Nanobody variants against a DUF86 domain-containing protein

The binder covers a mostly helical surface of an archaeal DUF86 domain-containing protein, where valine, leucine and isoleucine side chains lie among glutamates and arginines. It is a 121-residue nanobody (VHH), numbered sequentially rather than by an antibody convention. All structures and binding outcomes here are computed, and none comes from a measurement.

Target: MSKRTPELFVQDMLEAIEKIERYTSSIEDLEDFMREDMVVDAVLRNLEIIGEAAKNIPEDLRSKYGEIPWKRVVGLRNVVIHGYFAVDLEVVWVIVKRQLPELKEVLLKMMEELERSENK

Starting binder: QVQLVETGGGLVQPGGSLRLSCTASGYTDDDYIDNWVRQAPGKGLEWLSGINADGSTTYYVDSVKGRFTISRDNAKNTLYLQMNSLQPDDTAVYFCARLEIGFILDMMEYWGQGTQVTVSS

Here is the predicted structure of the unmutated complex.
């Protein structure tokens, strides 16, 4: 396996988070989010991408970054929306507005460390 | 762990009012959002309203704006739903639900047992 493979998956996660941020940048609250069907669909797709990318990161590397709840991040592949029920959309909104920024911060530090190790 | 218990349901005539209560017990250090959700006979869950932990921000589904008011009394650990101008279509089991928000994707949902509201003449 190439020593650049984990970096590609971390980059995929970061890009998906950044897309979600752009797609939701003009949405101020949950009520507006629930009305924006196209934005909701785009967010759900990118959450799935985050989960798939996280699944591909080797477990020995994931264990070094234990502040990331990897099982929950991988679980984003399986976020289930039953006909856009508002309870499900509230969870998605909280993920987008509260929890992805925290994940992004840790992933940025992780990417810096991986790049430093590769450049030796 | 949090436990939620709803009260205040019952039978009311069209146009009437009810106030639902949800008492929370247990402890959490985490932030949270409290919600009212209902399930009409043979239907799925319908989210109605939400409120943040300090009560400063409220949300409503459009179909109940102006008729329903969510509030909380944190001294009593109690969430309220004031329902006015009730119609037969409001007949449902009403649940309170708490979404606890921890660090990075650490979330927990707690649900009450539900209270029946029946609107009929």
């Amino acid at each position: 396996m190439s020593k650049r493979t984990p970096e590609l998956f971390v980059q995929d996660m970061l890009e998906a988070i950044e897309k979600i941020e752009r797609y939701t940048s003009s949405i101020e609250d949950l009520e507006d989010f629930m009305r924006e069907d196209m934005v909701v669909d785009a967010v759900l797709r990118n959450l799935e991408i985050i989960g798939e990318a996280a699944k591909n990161i080797p477990e020995d590397l994931r264990s070094k970054y234990g502040e990331i709840p990897w099982k929950r991040v991988v679980g984003l592949r399986n976020v289930v929306i039953h006909g856009y029920f508002a309870v499900d959309l509230e969870v998605v909104w909280v993920i987008v507005k509260r929890q992805l920024p925290e994940l992004k911060e840790v992933l940025l530090k992780m990417m810096e460390e991986l790049e430093r190790s590769e450049n030796k | 762990q949090v436990q939620l218990v709803e009260t205040g349901g019952g039978l009311v005539q069209p146009g009437g009012s009810l106030r639902l209560s949800c008492t929370a017990s247990g402890y959490t250090d985490d932030d949270y959002i409290d919600n009212w959700v209902r399930q009409a006979p043979g239907k799925g869950l319908e989210w109605l309203s939400g409120i943040n932990a300090d009560g400063s921000t409220t949300y409503y589904v459009d179909s109940v704006k102006g008729r329903f008011t969510i509030s909380r009394d944190n001294a009593k650990n109690t969430l309220y739903l004031q329902m006015n101008s009730l119609q037969p279509d409001d007949t449902a089991v009403y649940f309170c639900a708490r979404l606890e928000i921890g660090f990075i994707l650490d979330m927990m949902e707690y649900w009450g047992q539900g209270t029946q509201v029946t609107v009929s003449s």

The binder's third complementarity-determining loop, CDR3, lies across target residues from P69 to L76 and from E90 to L103. Its CDR1 reaches target E90 and R98, while CDR2 and the framework cover the area around target L30, E31 and R35. Each design is compared with the baseline, the best binder up to that point, which is initially the starting sequence.

Design 1. Following E109K in CDR3, predicted affinity decreases relative to the baseline. Binder E109 only grazes target V91, and with lysine in its place the binder cannot be positioned reliably. So marginal a contact does not explain the cost of reversing the charge.

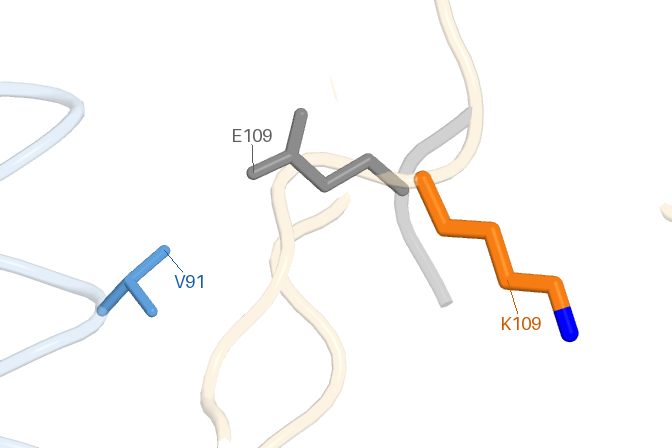
E109K near target V91, overlaid on the baseline pose, with the old side chain gray, the new one orange and the target residue blue. Each close-up shows one of several predicted models, with close polar atoms joined by dashes; some don't hold up in repeat predictions, and the text doesn't count them.

Design 2. Computationally, the binder carrying I101E binds much less favorably than the baseline. In CDR3, I101 rests against target V94, whereas the glutamate variant has no dependable binding geometry. A carboxylate probably pays to shed water beside a valine that offers it no polar partner.

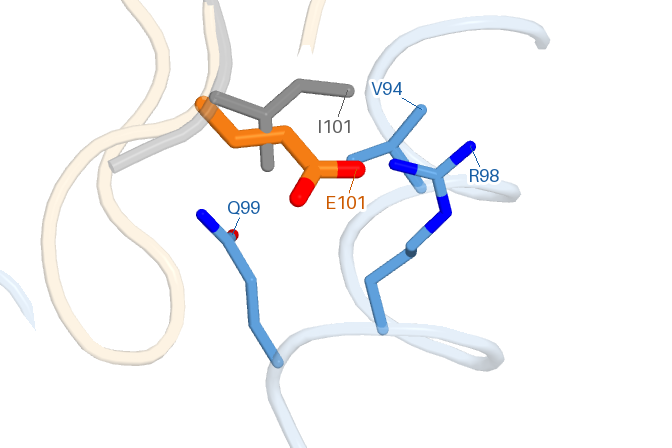
I101E overlaid on the baseline pose, with target V94, R98 and Q99.

Design 3. The binder bearing Y59F is predicted to stick to the target about as well as the baseline. This CDR2 ring keeps its contact with target L30 and, as phenylalanine, also meets target E90. The tyrosine hydroxyl appears to contribute little, and the baseline retains Y59.

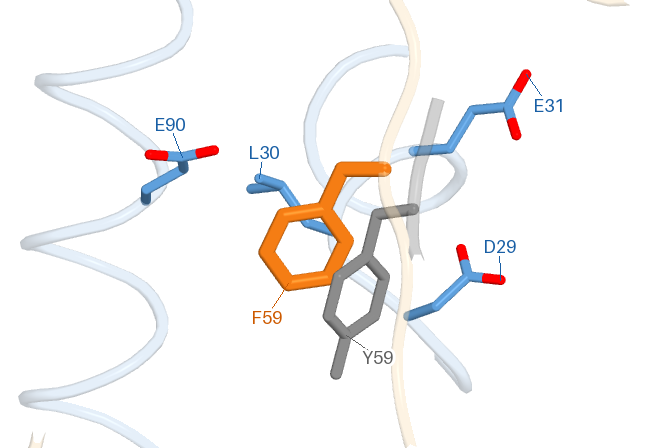
Y59F beside target D29, L30, E31 and E90.

Design 4. In predicted binding, I101L+I104T makes the binder far inferior to the baseline. Within CDR3, I101 originally touches target V94 and I104 sits against target P69, E102 and L103; the variant's placement is uncertain. Leucine alters the branching at one site and threonine brings a smaller, polar group to the other, but their effects cannot be separated.

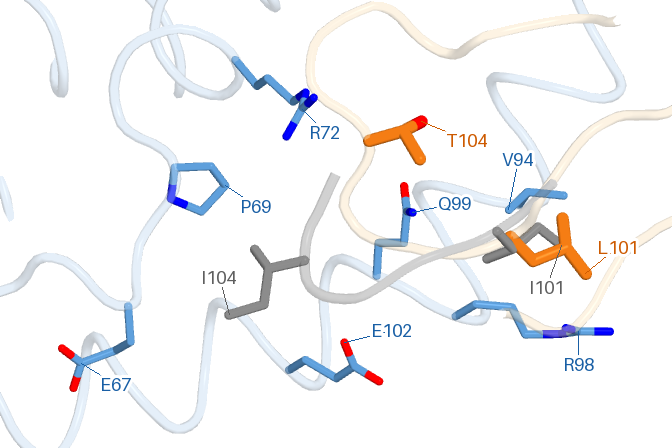
I101L+I104T superimposed on the baseline pose, with target residues including P69, V94 and E102.

Design 5. Our model estimates that I101K greatly diminishes binding. No reliable arrangement replaces the isoleucine's contact with target V94. Since both charges fare badly at this position, the likely cause is the loss of a compact nonpolar side chain, more than the sign of the charge.

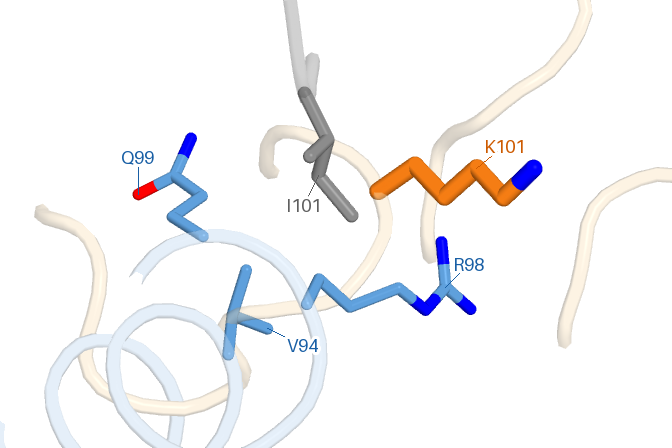
I101K overlaid on the baseline pose, near target V94, R98 and Q99.

Design 6. Grafting I104H+D106Y onto the baseline sharply loosens its predicted grip. The changes remove the isoleucine lying against target P69, E102 and L103, along with the CDR3 aspartate that forms a salt bridge with target R72. The resulting complex is too uncertain to interpret, and either loss could contribute.

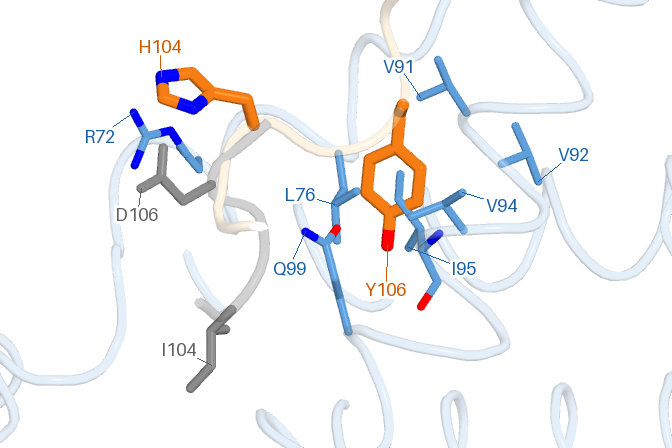
I104H+D106Y superimposed on the baseline pose, with target residues including R72, L76, I95 and Q99.

Design 7. With I104H alone, computed affinity falls far below that of the baseline. The binder again lacks a well-defined placement, although D106 is present, so histidine is enough to cause a large loss. Its flat, polar ring presumably suits target P69 and L103 less well than an aliphatic chain does.

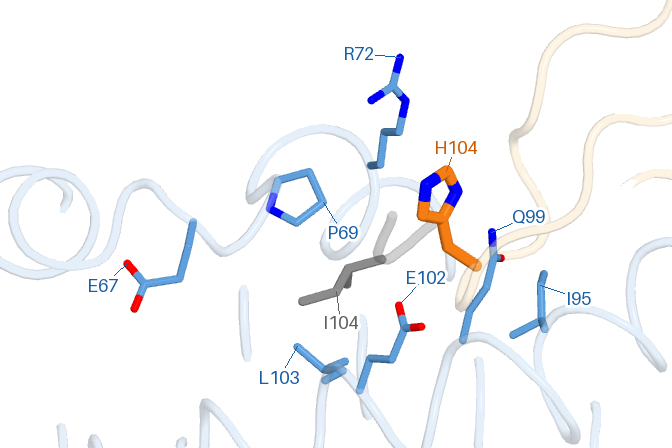
I104H overlaid on the baseline pose, among target residues including P69, E102 and L103.

Design 8. The binder carrying I104L compares favorably with the baseline in computed binding. Leucine keeps the contacts with target P69, E102 and L103, reaches target V106 and makes a backbone hydrogen bond to target E102. Binder G102 also gains a backbone hydrogen bond to target Q99. Moving the branch point away from the main chain may let the loop settle more closely while staying nonpolar. This design becomes the baseline.

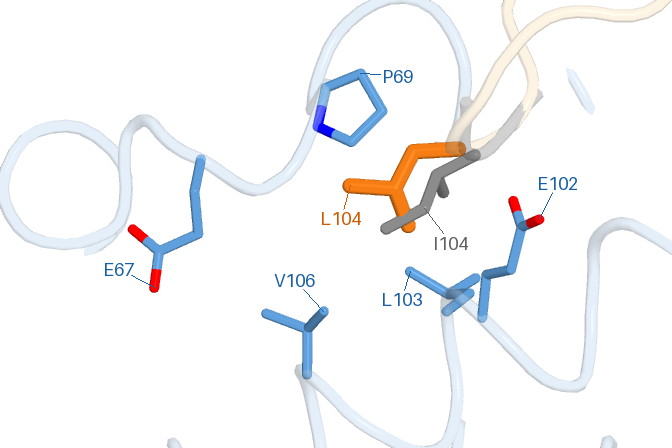
I104L with target E67, P69, E102, L103 and V106.

Design 9. The binder bearing M108R+E109K is expected to stick better than the baseline. In CDR3, position 108 has no persistent target partner as either residue, while position 109 trades a glancing contact with target V91 for a salt bridge with target E90. That charge pair may help, yet E109K alone is unfavorable in design 1. The difference could reflect M108R, the earlier I104L or both, so neither new change earns sole credit. Both are carried forward.

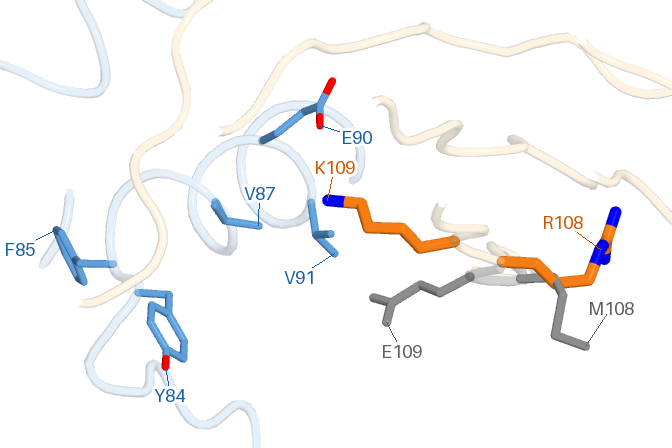
M108R+E109K near target Y84, F85, V87, E90 and V91.

Design 10. In terms of modelled binding, M107I makes the binder superior to the baseline. The CDR3 methionine touches target V94 and I95, whereas isoleucine meets target I95 and Q99. A less flexible side chain may be cheaper to fix in place, but binder L104 and L105 lose backbone hydrogen bonds to target Q99, so the contacts alone do not explain the gain. M107I joins the baseline.

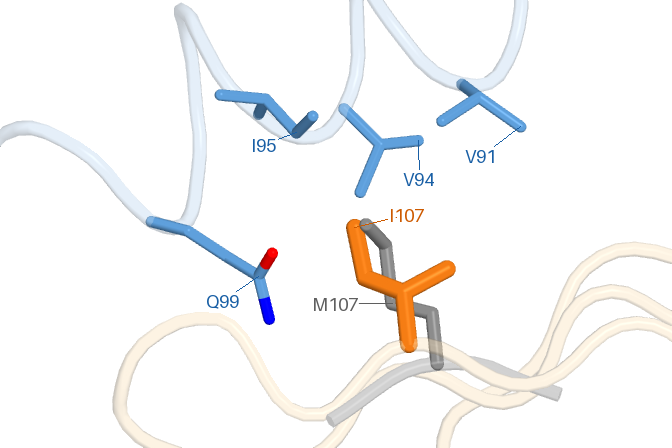
M107I beside target V91, V94, I95 and Q99.

Design 11. By our model's estimate, G102P severely weakens binding. The CDR3 glycine makes a backbone hydrogen bond to target Q99, while proline keeps no lasting contact. Binder L104 now touches target Q99, but its hydrogen bond to target E102 disappears, as does the contact of binder F103 with that glutamate. Proline lacks an amide hydrogen and restricts the backbone, which probably distorts the loop.

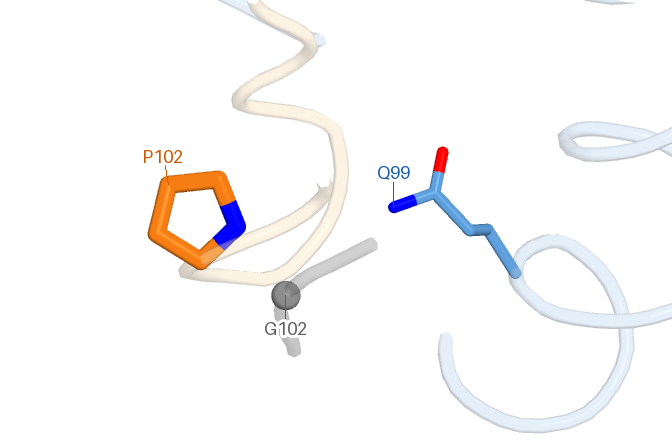
G102P next to target Q99.

Design 12. Introducing L99V into the baseline is predicted to loosen its grip greatly. At the start of CDR3, leucine spans target E90, V91 and V94, but valine reaches only V91 and seems too short. New contacts elsewhere apparently fail to compensate: framework L45 and W47 meet target F85 and A86, respectively, and binder L105 regains its backbone hydrogen bond to target Q99.

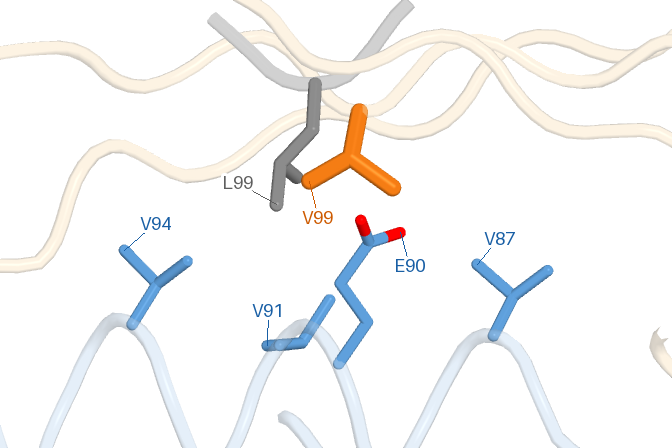
L99V with target V87, E90, V91 and V94.

Design 13. Predicted affinity following L99R decreases steeply from the baseline. Arginine forms salt bridges with target D88 and E90 and still lies against the latter, but gives up target V91 and V94. As with L99V, reduced nonpolar coverage is the likely cost, and the added charge pairs do not appear to repay it.

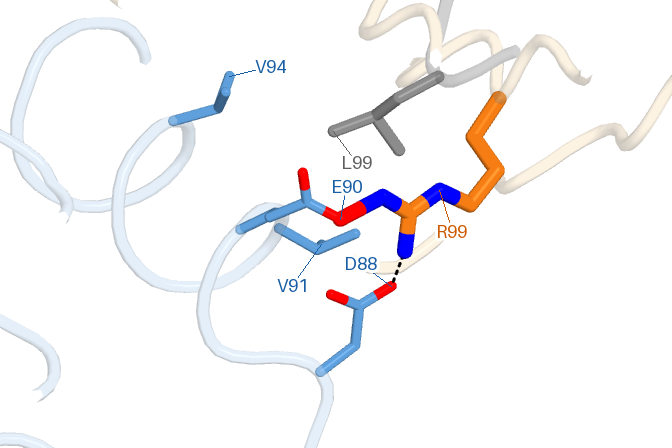
L99R with target D88, E90, V91 and V94.

Design 14. Computationally, the binder carrying G102I+D106Y binds very unfavorably compared with the baseline. The changes replace the glycine that hydrogen-bonds to target Q99 and the aspartate paired with target R72, and no trustworthy pose emerges. Both add bulk and one removes a charge, so this design cannot apportion the loss.

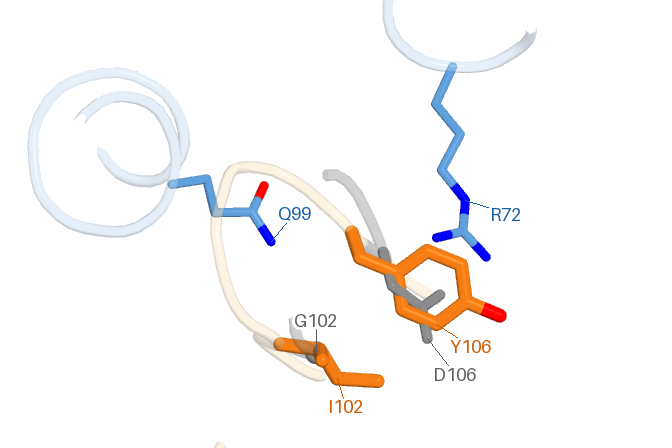
G102I+D106Y overlaid on the baseline pose, with target R72 and Q99.

Design 15. The binder bearing only G102I is predicted to stick far worse than the baseline. The backbone hydrogen bond to target Q99 gives way to a faint contact, and the large loss occurs without D106Y. Together with G102P, this suggests that the loop needs glycine's small size or backbone freedom here.

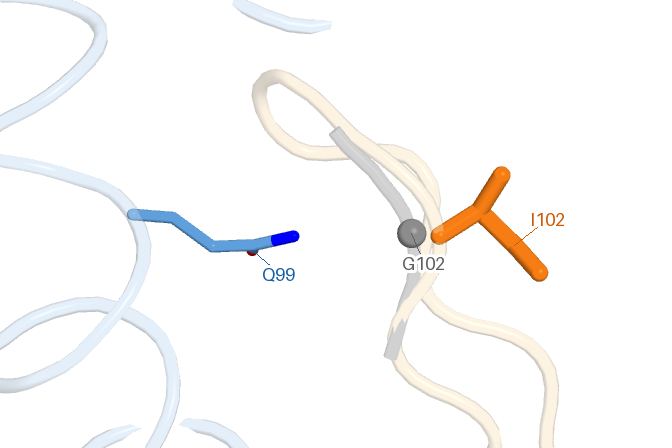
G102I next to target Q99.

Design 16. For binding the target, D106Q is expected to make the binder inferior to the baseline. Aspartate lies against target R72 and forms a salt bridge with it, whereas glutamine makes a backbone hydrogen bond to target Q99 instead. The neutral amide probably cannot replace the attraction between opposite charges.

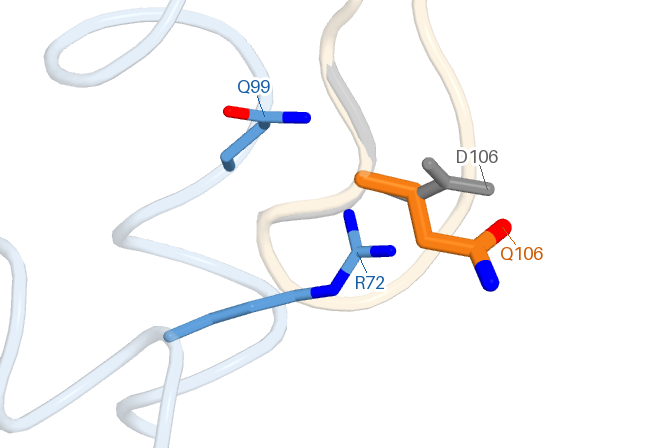
D106Q with target R72 and Q99.

The best binder overall is design 10, which carries I104L+M107I+M108R+E109K. Its predicted binding is far better than that of the starting sequence, and its interface is modelled with confidence.

Final binder: QVQLVETGGGLVQPGGSLRLSCTASGYTDDDYIDNWVRQAPGKGLEWLSGINADGSTTYYVDSVKGRFTISRDNAKNTLYLQMNSLQPDDTAVYFCARLEIGFLLDIRKYWGQGTQVTVSS

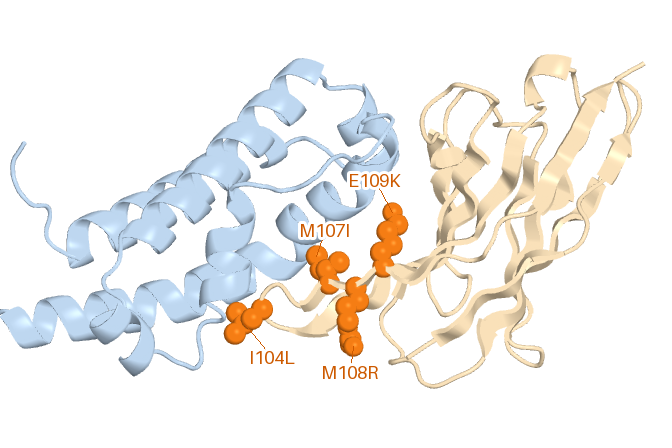
The final complex, with the target pale blue, the binder pale orange and the side chains that differ from the start as orange spheres.

The predictions favor a CDR3 that lays closely fitting aliphatic side chains on the target's helices. On the binder, that means leucine at 99 over target V91 and V94, isoleucine at 101 beside target V94, leucine at 104 against target P69 and V106, and isoleucine at 107 on target I95. They also favor glycine at 102 for the backbone hydrogen bond to target Q99, and aspartate at 106 opposite target R72. Binder R108 and K109 are supported only as a pair, and the lysine's salt bridge is not among the final contacts.

An aromatic ring at binder position 59 serves with or without its hydroxyl. Binder L105 and W47 add nonpolar contacts, and binder D31, D62 and K65 pair with target R98, R35 and E31, respectively, although these five positions are untested. The computed outcomes argue against a charge at binder position 101, a shorter or charged residue at 99, a polar ring at 104, bulk or rigidity at 102, and loss of the negative charge at 106.